Engineer: The target is a DUF4878 domain-containing protein: MDMILAKGIGSKILITIATSLLFYWIYTAAKLIISARGINPLIKQFFTQVASGRIDAAYLLTTKAYRQHINRQQFIRFLAGLQLNKYRNLKSGRPRIQEGQVILMVKLKSETGDELQLDFTFTKVEEVWKIERIAKLKT

The starting design is a 79-residue minibinder: DEEEAEELIEKLESLDTKDYSKEEAKKLYDELTEIFGEDQMEEAREAVENGADYVVFDYDDVMFFVSREVVRKFFELVE

Modelled complex:
């Protein structure tokens, strides 16, 4: 057996494995981006509606399941408790896909460095992303 | 990039403590438009006109909340 030929086959196998891992990583990243494509606009729309005092419009961005157990008054009290006017920026974490839903943590940061962490769960209803859950995480 | 976007937002927020000339405000408007886009600048104008408590500027995975008063004064100065 030619030792040079056997070594060349081993190198090709290693290159193929490395290339496949790179494509898998690219595919996984692309899948996450595609799955989250409508979510950043939804988050912006949500906070824009709340900022404008359009609480009914923001409430309708949630799923029917959410609205069945969180009524409008509970939703208003939840938003008021967040004290959103004291925060100056929001940064989204990396989305996770779980059972057809997207889970995303966002961090809001105040001028004094205080943080508010919110855990969003998004689900797609009739090809439209909706908010299934919003939870305040203990800081 | 994100650092440039944050720097421009901080510059916009400084209108509370620093007087800008109309020329300085127009330059800042052009810089904000380059980073955030014309569509976001129109959305910001509409948010101010609609009485929003804060205006949302979106860049990648970061959103900036700027008080309506600051953004309103900025647009008045640019006009």
């Amino acid at each position: 057996m030619d030792m040079i030929l056997a070594k060349g086959i081993g190198s090709k196998i290693l290159i193929t494995i490395a290339t496949s891992l790179l494509f898998y990583w690219i595919y996984t990243a692309a899948k996450l981006i595609i799955s989250a494509r409508g979510i950043n606009p939804l988050i912006k729309q949500f906070f824009t509606q709340v900022a404008s005092g359009r609480i009914d419009a923001a409430y309708l961005l949630t799923t029917k399941a959410y609205r069945q157990h969180i009524n409008r008054q509970q939703f208003i009290r939840f938003l008021a408790g967040l004290q959103l006017n004291k925060y100056r920026n929001l940064k989204s974490g990396r989305p996770r896909i779980q059972e057809g839903q997207v889970i995303l943590m966002v961090k809001l940061k105040s001028e004094t460095g205080d943080e508010l962490q919110l855990d969003f769960t998004f689900t797609k209803v009739e090809e439209v992303w909706k908010i299934e859950r919003i939870a305040k995480l203990k800081t | 990039d994100e650092e440039e976007a944050e720097e421009l937002i901080e510059k916009l927020e400084s209108l509370d403590t620093k007087d800008y000339s109309k020329e300085e405000a127009k330059k800042l408007y052009d810089e904000l438009t380059e980073i955030f886009g014309e569509d976001q600048m129109e959305e910001a104008r509409e948010a101010v006109e609609n009485g929003a408590d804060y205006v949302v500027f979106d860049y990648d995975d970061v959103m900036f909340f700027v008080s309506r008063e600051v953004v309103r004064k900025f647009f008045e100065l640019v006009e």

How does it sit?

Analyst: Every structure and binding change here is computed, with no measurement to confirm it. The binder's second strand pairs with a target strand, Met63 and Phe65 making backbone hydrogen bonds to target Leu90 and Arg88. Its first strand lies against the target helix carrying Lys44, Phe47 and Ala51. Binder Glu2 and Glu43 form salt bridges with target Lys91 and Lys44.

Engineer: The first round is V56H+D61L+V62W. Val56 rests on target Lys44, Asp61 bonds backbone to backbone with target Ser92, and Val62 lies against target Lys91. Is this a stronger binder?

Analyst: No, it is predicted to be far weaker, with no reliable docked arrangement. Bulkier side chains may crowd the paired strands, but the three mutations cannot be separated. The starting design remains the incumbent, our best so far.

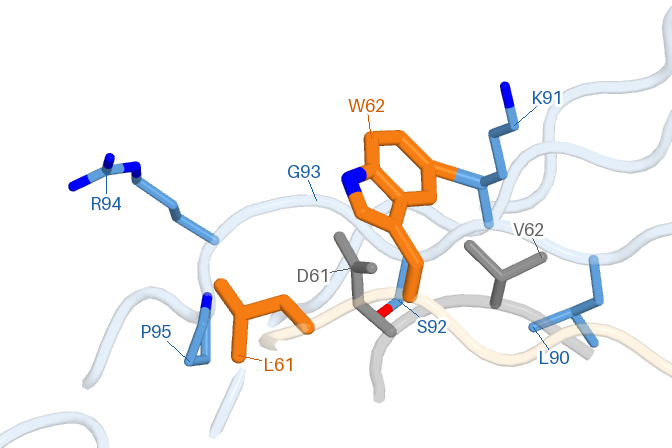
D61L and V62W near target Lys91 and Ser92, with old side chains gray, new ones orange and target residues blue. Each close-up shows one of several predicted models, with close polar atoms joined by dashes; only those that persist from model to model count as bonds in the text.

Engineer: Next is D58E+V62E+M63F. Asp58 touches target Lys44, Val62 target Lys91, and Met63 target Ile43, Lys44 and Leu90. Does this weaken the interaction?

Analyst: No, the predicted interaction is essentially unaffected, so the incumbent stays. Phe63 keeps methionine's contacts and, like Glu58, reaches target Asn40, while Glu62 hydrogen-bonds to target Asn89. Position 63 seems to accept another large hydrophobic residue.

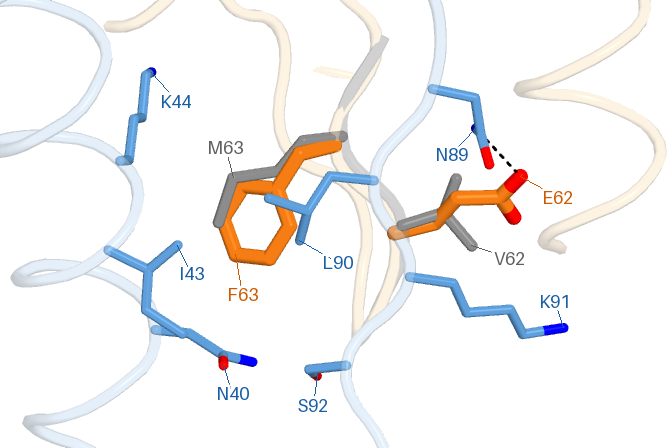
M63F and V62E beside target Asn40, Ile43, Asn89 and Leu90.

Engineer: In E6D+Y54L+F64A, Glu6 has no lasting target contact, Tyr54 lies on target Ala51 and bonds to the target's Phe47 backbone, and Phe64 grazes target Arg88 and Asn89. Is that deleterious?

Analyst: Yes, severely so in the prediction, and no convincing complex emerges. Leucine cannot make tyrosine's side-chain hydrogen bond, and losing the Phe64 ring might undermine the pairing strand. Either could contribute.

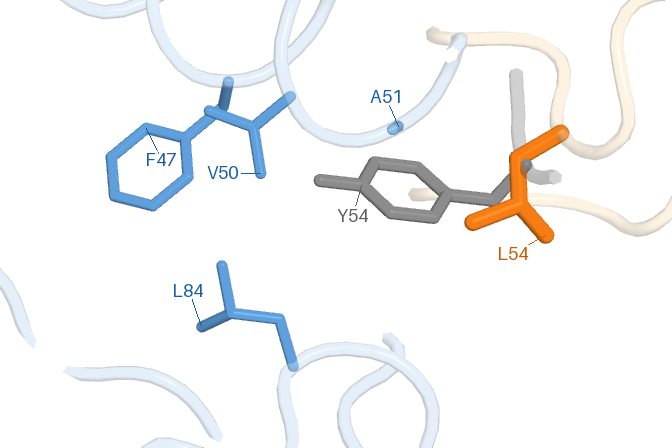
Y54L near target Phe47, Ala51 and Leu84.

Engineer: Y54V+V56Q+F65A replaces that tyrosine, the valine on target Lys44, and the ring touching target Phe47, Tyr87, Arg88, Leu90 and Leu108. Is it worth synthesizing for tighter binding?

Analyst: No, it is expected to bind far worse, and its placement is uncertain. Removing two aromatic rings probably strips away much of the hydrophobic contact, though no mutation is isolated.

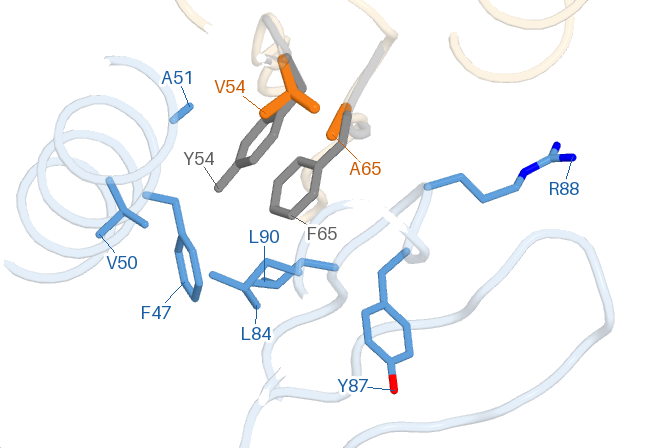
F65A and Y54V, overlaid on the incumbent's pose, near target Phe47, Ala51 and Leu90.

Engineer: D61G+M63L+V78I changes the aspartate paired with target Ser92, the methionine on target Ile43, Lys44 and Leu90, and a fourth-helix valine with no regular target contact. Tighter or looser?

Analyst: Neither; it is predicted to bind about as well, and is set aside. Leu63 preserves methionine's contacts, Gly61 loses the backbone bond, and Ile78 stays off the target. Small gains and losses elsewhere may cancel.

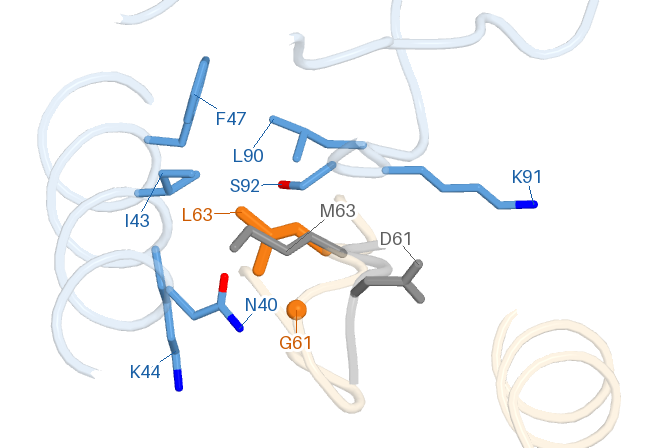
M63L and D61G near target Ile43, Lys44, Leu90 and Ser92.

Engineer: Y54R+M63L alters the tyrosine at target Phe47 and Ala51, along with that same methionine. Is this variant stronger than the incumbent?

Analyst: Yes, much stronger by prediction, and it becomes the incumbent. Binder Arg54 hydrogen-bonds to the backbone of target Leu84, Asn85 and Tyr87, and its own backbone bonds to target Ala51. Leu63 adds contact with target Phe47. Arginine's long reach and multiple donors suit exposed backbone carbonyls, making it the likelier contributor, but it is never tried alone.

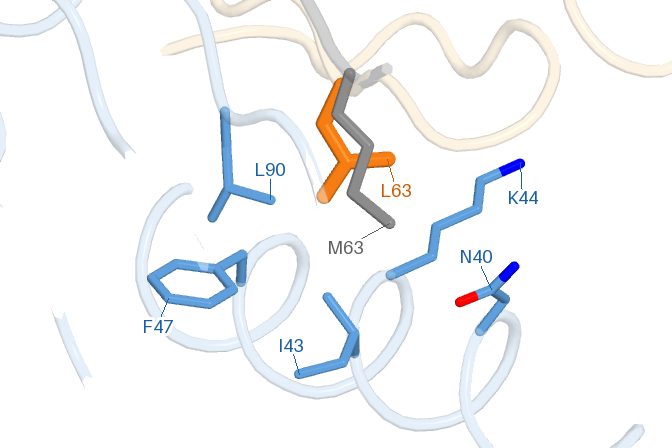
M63L among target Ile43, Lys44, Phe47 and Leu90.

Engineer: Now E6L+Q40E+F65E. In this incumbent, Glu6 forms a salt bridge with target Arg88, Gln40 brushes target Lys44, and Phe65 contacts target Phe47, Arg88, Asn89 and Leu90. Does the interaction weaken?

Analyst: Yes, it is predicted to weaken greatly, leaving no dependable binding mode. Putting a carboxylate against a hydrophobic patch is probably costly, and leucine cannot keep the salt bridge. Their shares are unknown.

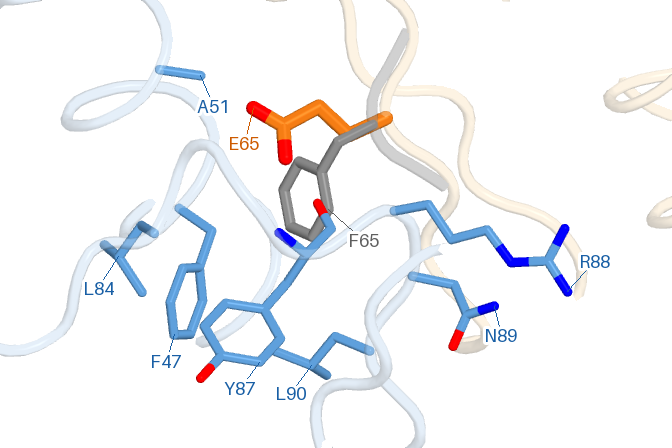
F65E, overlaid on the incumbent's pose, near target Phe47, Arg88 and Leu90.

Engineer: A47H changes a third-helix alanine that makes no consistent target contact. Is it deleterious?

Analyst: Yes, it is computed to be deleterious. His47 only skims target Thr48, which hardly explains the loss. The larger ring may fit poorly within the binder.

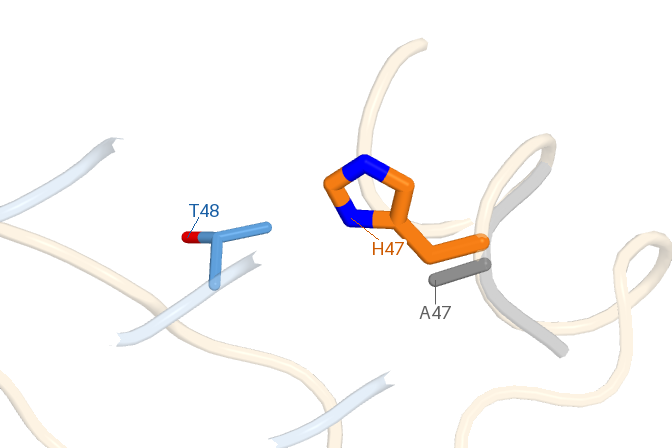
A47H beside target Thr48.

Engineer: D53P replaces a loop aspartate whose backbone bonds to target Ala51. Would it be worth making?

Analyst: No, the prediction is weaker binding. Pro53 leans on target Ser52, but the backbone bond disappears. Proline lacks an amide hydrogen and restricts the backbone, which plausibly spoils this loop's fit.

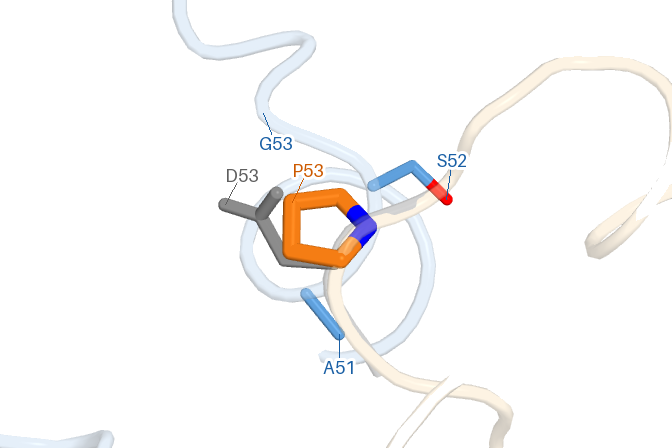
D53P near target Ala51 and Ser52.

Engineer: E10K+R54E reverses two binder charges. Glu10 pairs with target Arg88, and Arg54 bonds to the backbone of target Leu84, Asn85 and Tyr87. Does it bind more tightly or more loosely?

Analyst: Far more loosely, as modelled. Lys10 loses contact, and Glu54 trades the backbone bonds for a salt bridge with target Arg88. Glutamate cannot donate to carbonyls, and the new bridge apparently fails to offset the combined losses.

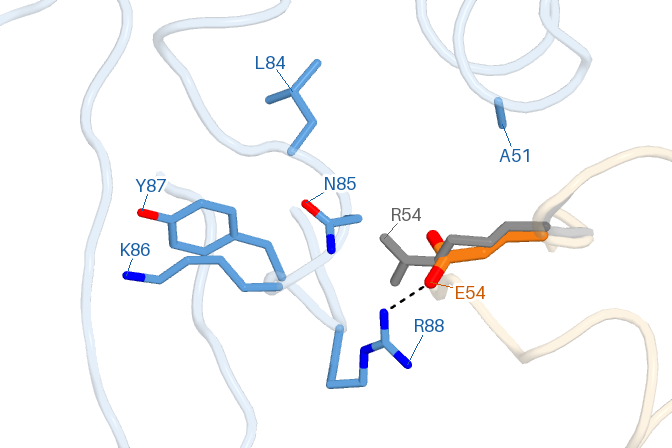
R54E near target Leu84, Asn85, Tyr87 and Arg88.

Engineer: F65L changes only the ring lying on target Phe47, Arg88, Asn89 and Leu90. Is the variant stronger?

Analyst: No, it is predicted to be much weaker, without a credible docked structure. Hydrophobicity alone seems insufficient: branched leucine probably cannot fill the space as a flat ring does.

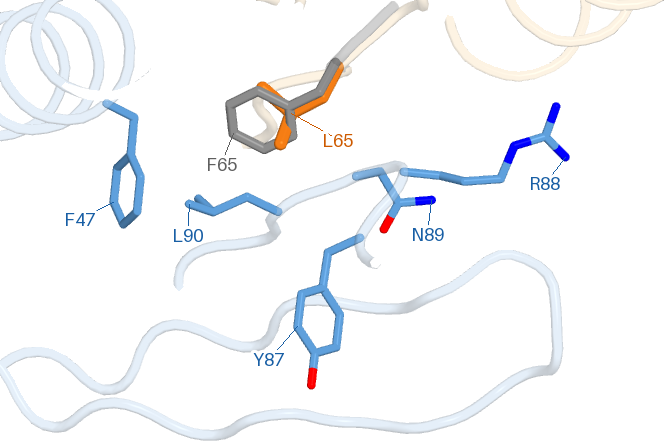
F65L near target Phe47, Arg88 and Leu90.

Engineer: F65Y adds a hydroxyl to that same ring on target Phe47 and Leu90. Does it weaken the interaction?

Analyst: Yes, sharply in the prediction, and again the binder finds no clear placement. The hydroxyl may lack room or a hydrogen-bond partner. With the leucine result, this suggests a snug, nonpolar site shaped for phenylalanine.

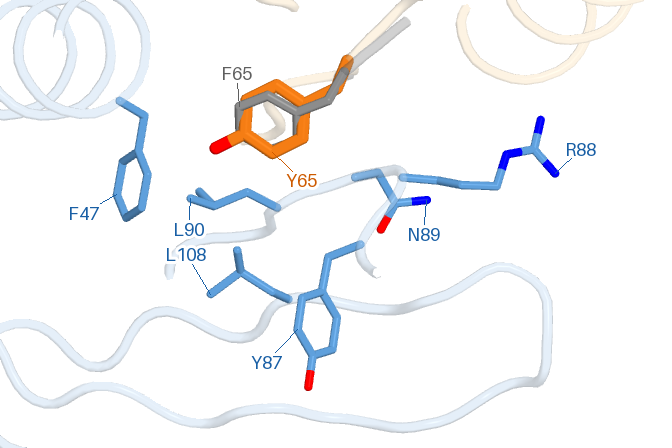
F65Y near target Phe47, Tyr87, Leu90 and Leu108.

Engineer: K26E reverses a charge on the binder's second helix, where the lysine has no steady target partner. Is it deleterious?

Analyst: No, it is predicted to be neutral, and is not kept. Glu26 also stays clear of the target, so charge here probably matters little.

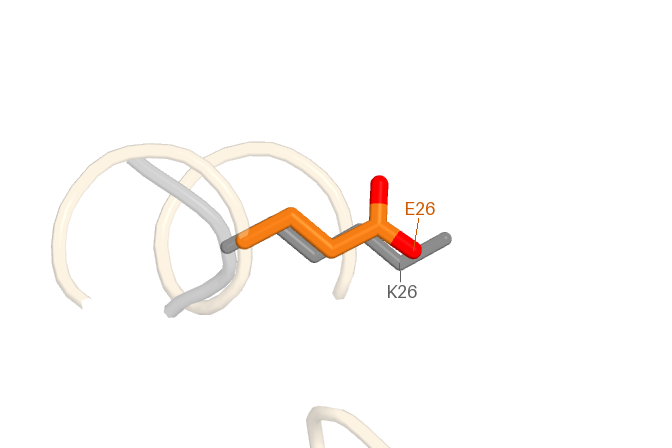
K26E, with no target residue close enough to be drawn.

Engineer: In Q40K+A52I, Gln40 lightly touches target Lys44 and Ala52 sits on target Ser52. Is that worth synthesizing?

Analyst: No, it is expected to bind much worse. Ile52 still meets target Ser52, but Lys40 makes no stable contact. Binder Asp53 loses its bond to target Ala51, and binder Arg54 its bond to target Asn85. Isoleucine may displace the loop, or the new lysine may repel target Lys44.

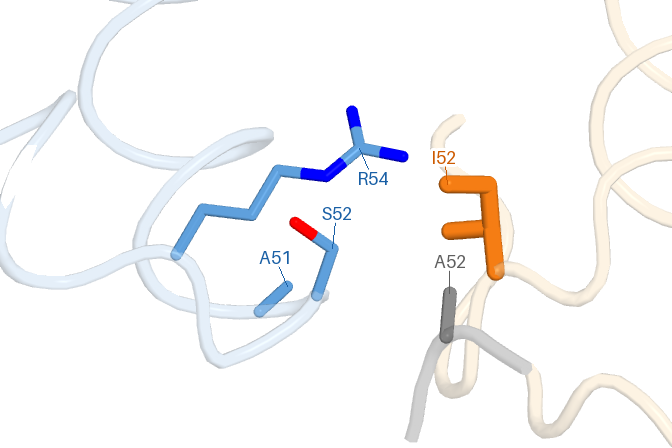
A52I near target Ala51, Ser52 and Arg54.

Engineer: Then D58E+V62T+F74L. Asp58 now has a salt bridge with target Lys44, Val62 rests on target Lys91, and Phe74, in the fourth helix, has no persistent target contact. Tighter or looser?

Analyst: Tighter in the prediction, so this becomes the incumbent. Glu58 keeps the bridge, Thr62 only grazes the target strand, and Leu74 remains off the interface, while Leu63 loses touch with target Phe47. These contacts don't explain the gain, and no single mutation can be credited.

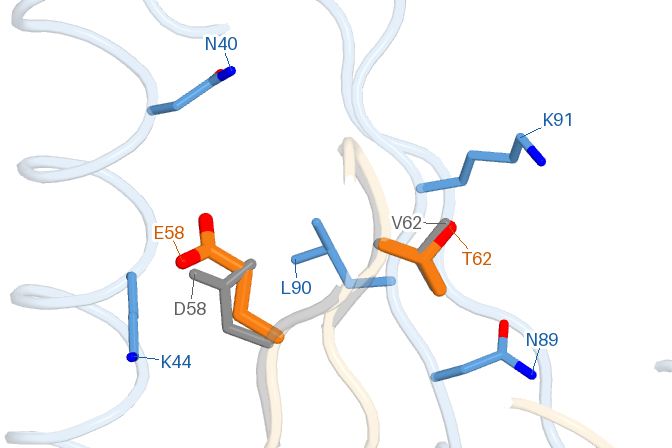
V62T and D58E near target Lys44, Asn89 and Lys91.

Engineer: E13R replaces a first-helix glutamate that forms a salt bridge with target Arg88. Is it stronger than the incumbent?

Analyst: Yes, it is predicted to be stronger and is kept. Arg13 lies along target Arg88 and hydrogen-bonds to its backbone and to target Asn89. These contacts apparently outweigh the lost bridge and the nearby like charge, perhaps because binder Glu10 still pairs with target Arg88.

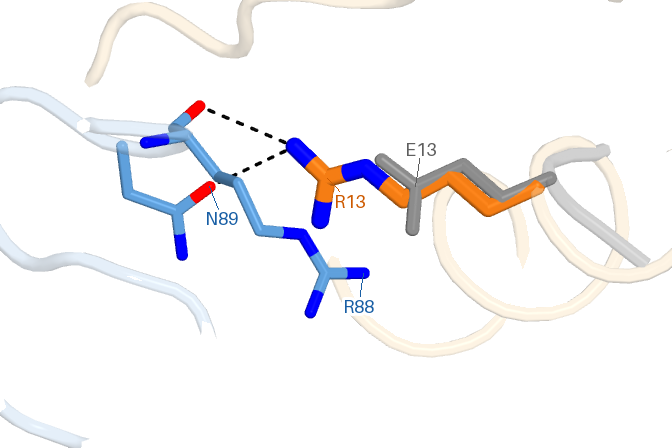
E13R beside target Arg88 and Asn89.

Engineer: Which design is best overall?

Analyst: The one carrying E13R+Y54R+D58E+V62T+M63L+F74L, predicted to bind far better than the start, with a confidently modelled interface: DEEEAEELIEKLRSLDTKDYSKEEAKKLYDELTEIFGEDQMEEAREAVENGADRVVFEYDDTLFFVSREVVRKLFELVE

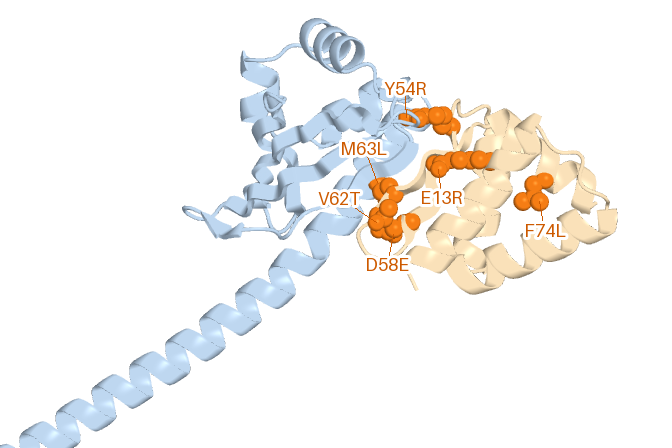
The whole final complex, with the target pale blue, the binder pale orange and side chains that differ from the start as orange spheres.

Engineer: What does this target want from a binder?

Analyst: The predictions favor a strand paired with target Arg88 through Ser92, with phenylalanine at binder position 65 against target Phe47 and Leu90. Position 63 takes a sizable hydrophobic residue, leucine in the best design. Arginines at binder positions 54 and 13 supply hydrogen bonds to the target's backbone, though only the gain at 13 is isolated. Acidic residues at binder positions 2, 10, 43, 58 and 61 meet target Lys44, Arg88 and Lys91.

They argue against replacing binder Phe65, even with leucine or tyrosine, and against proline at 53 or histidine at 47. Less certainly, since these changes come in combinations, they disfavor bulk at binder position 52 and leucine, valine or glutamate at 54.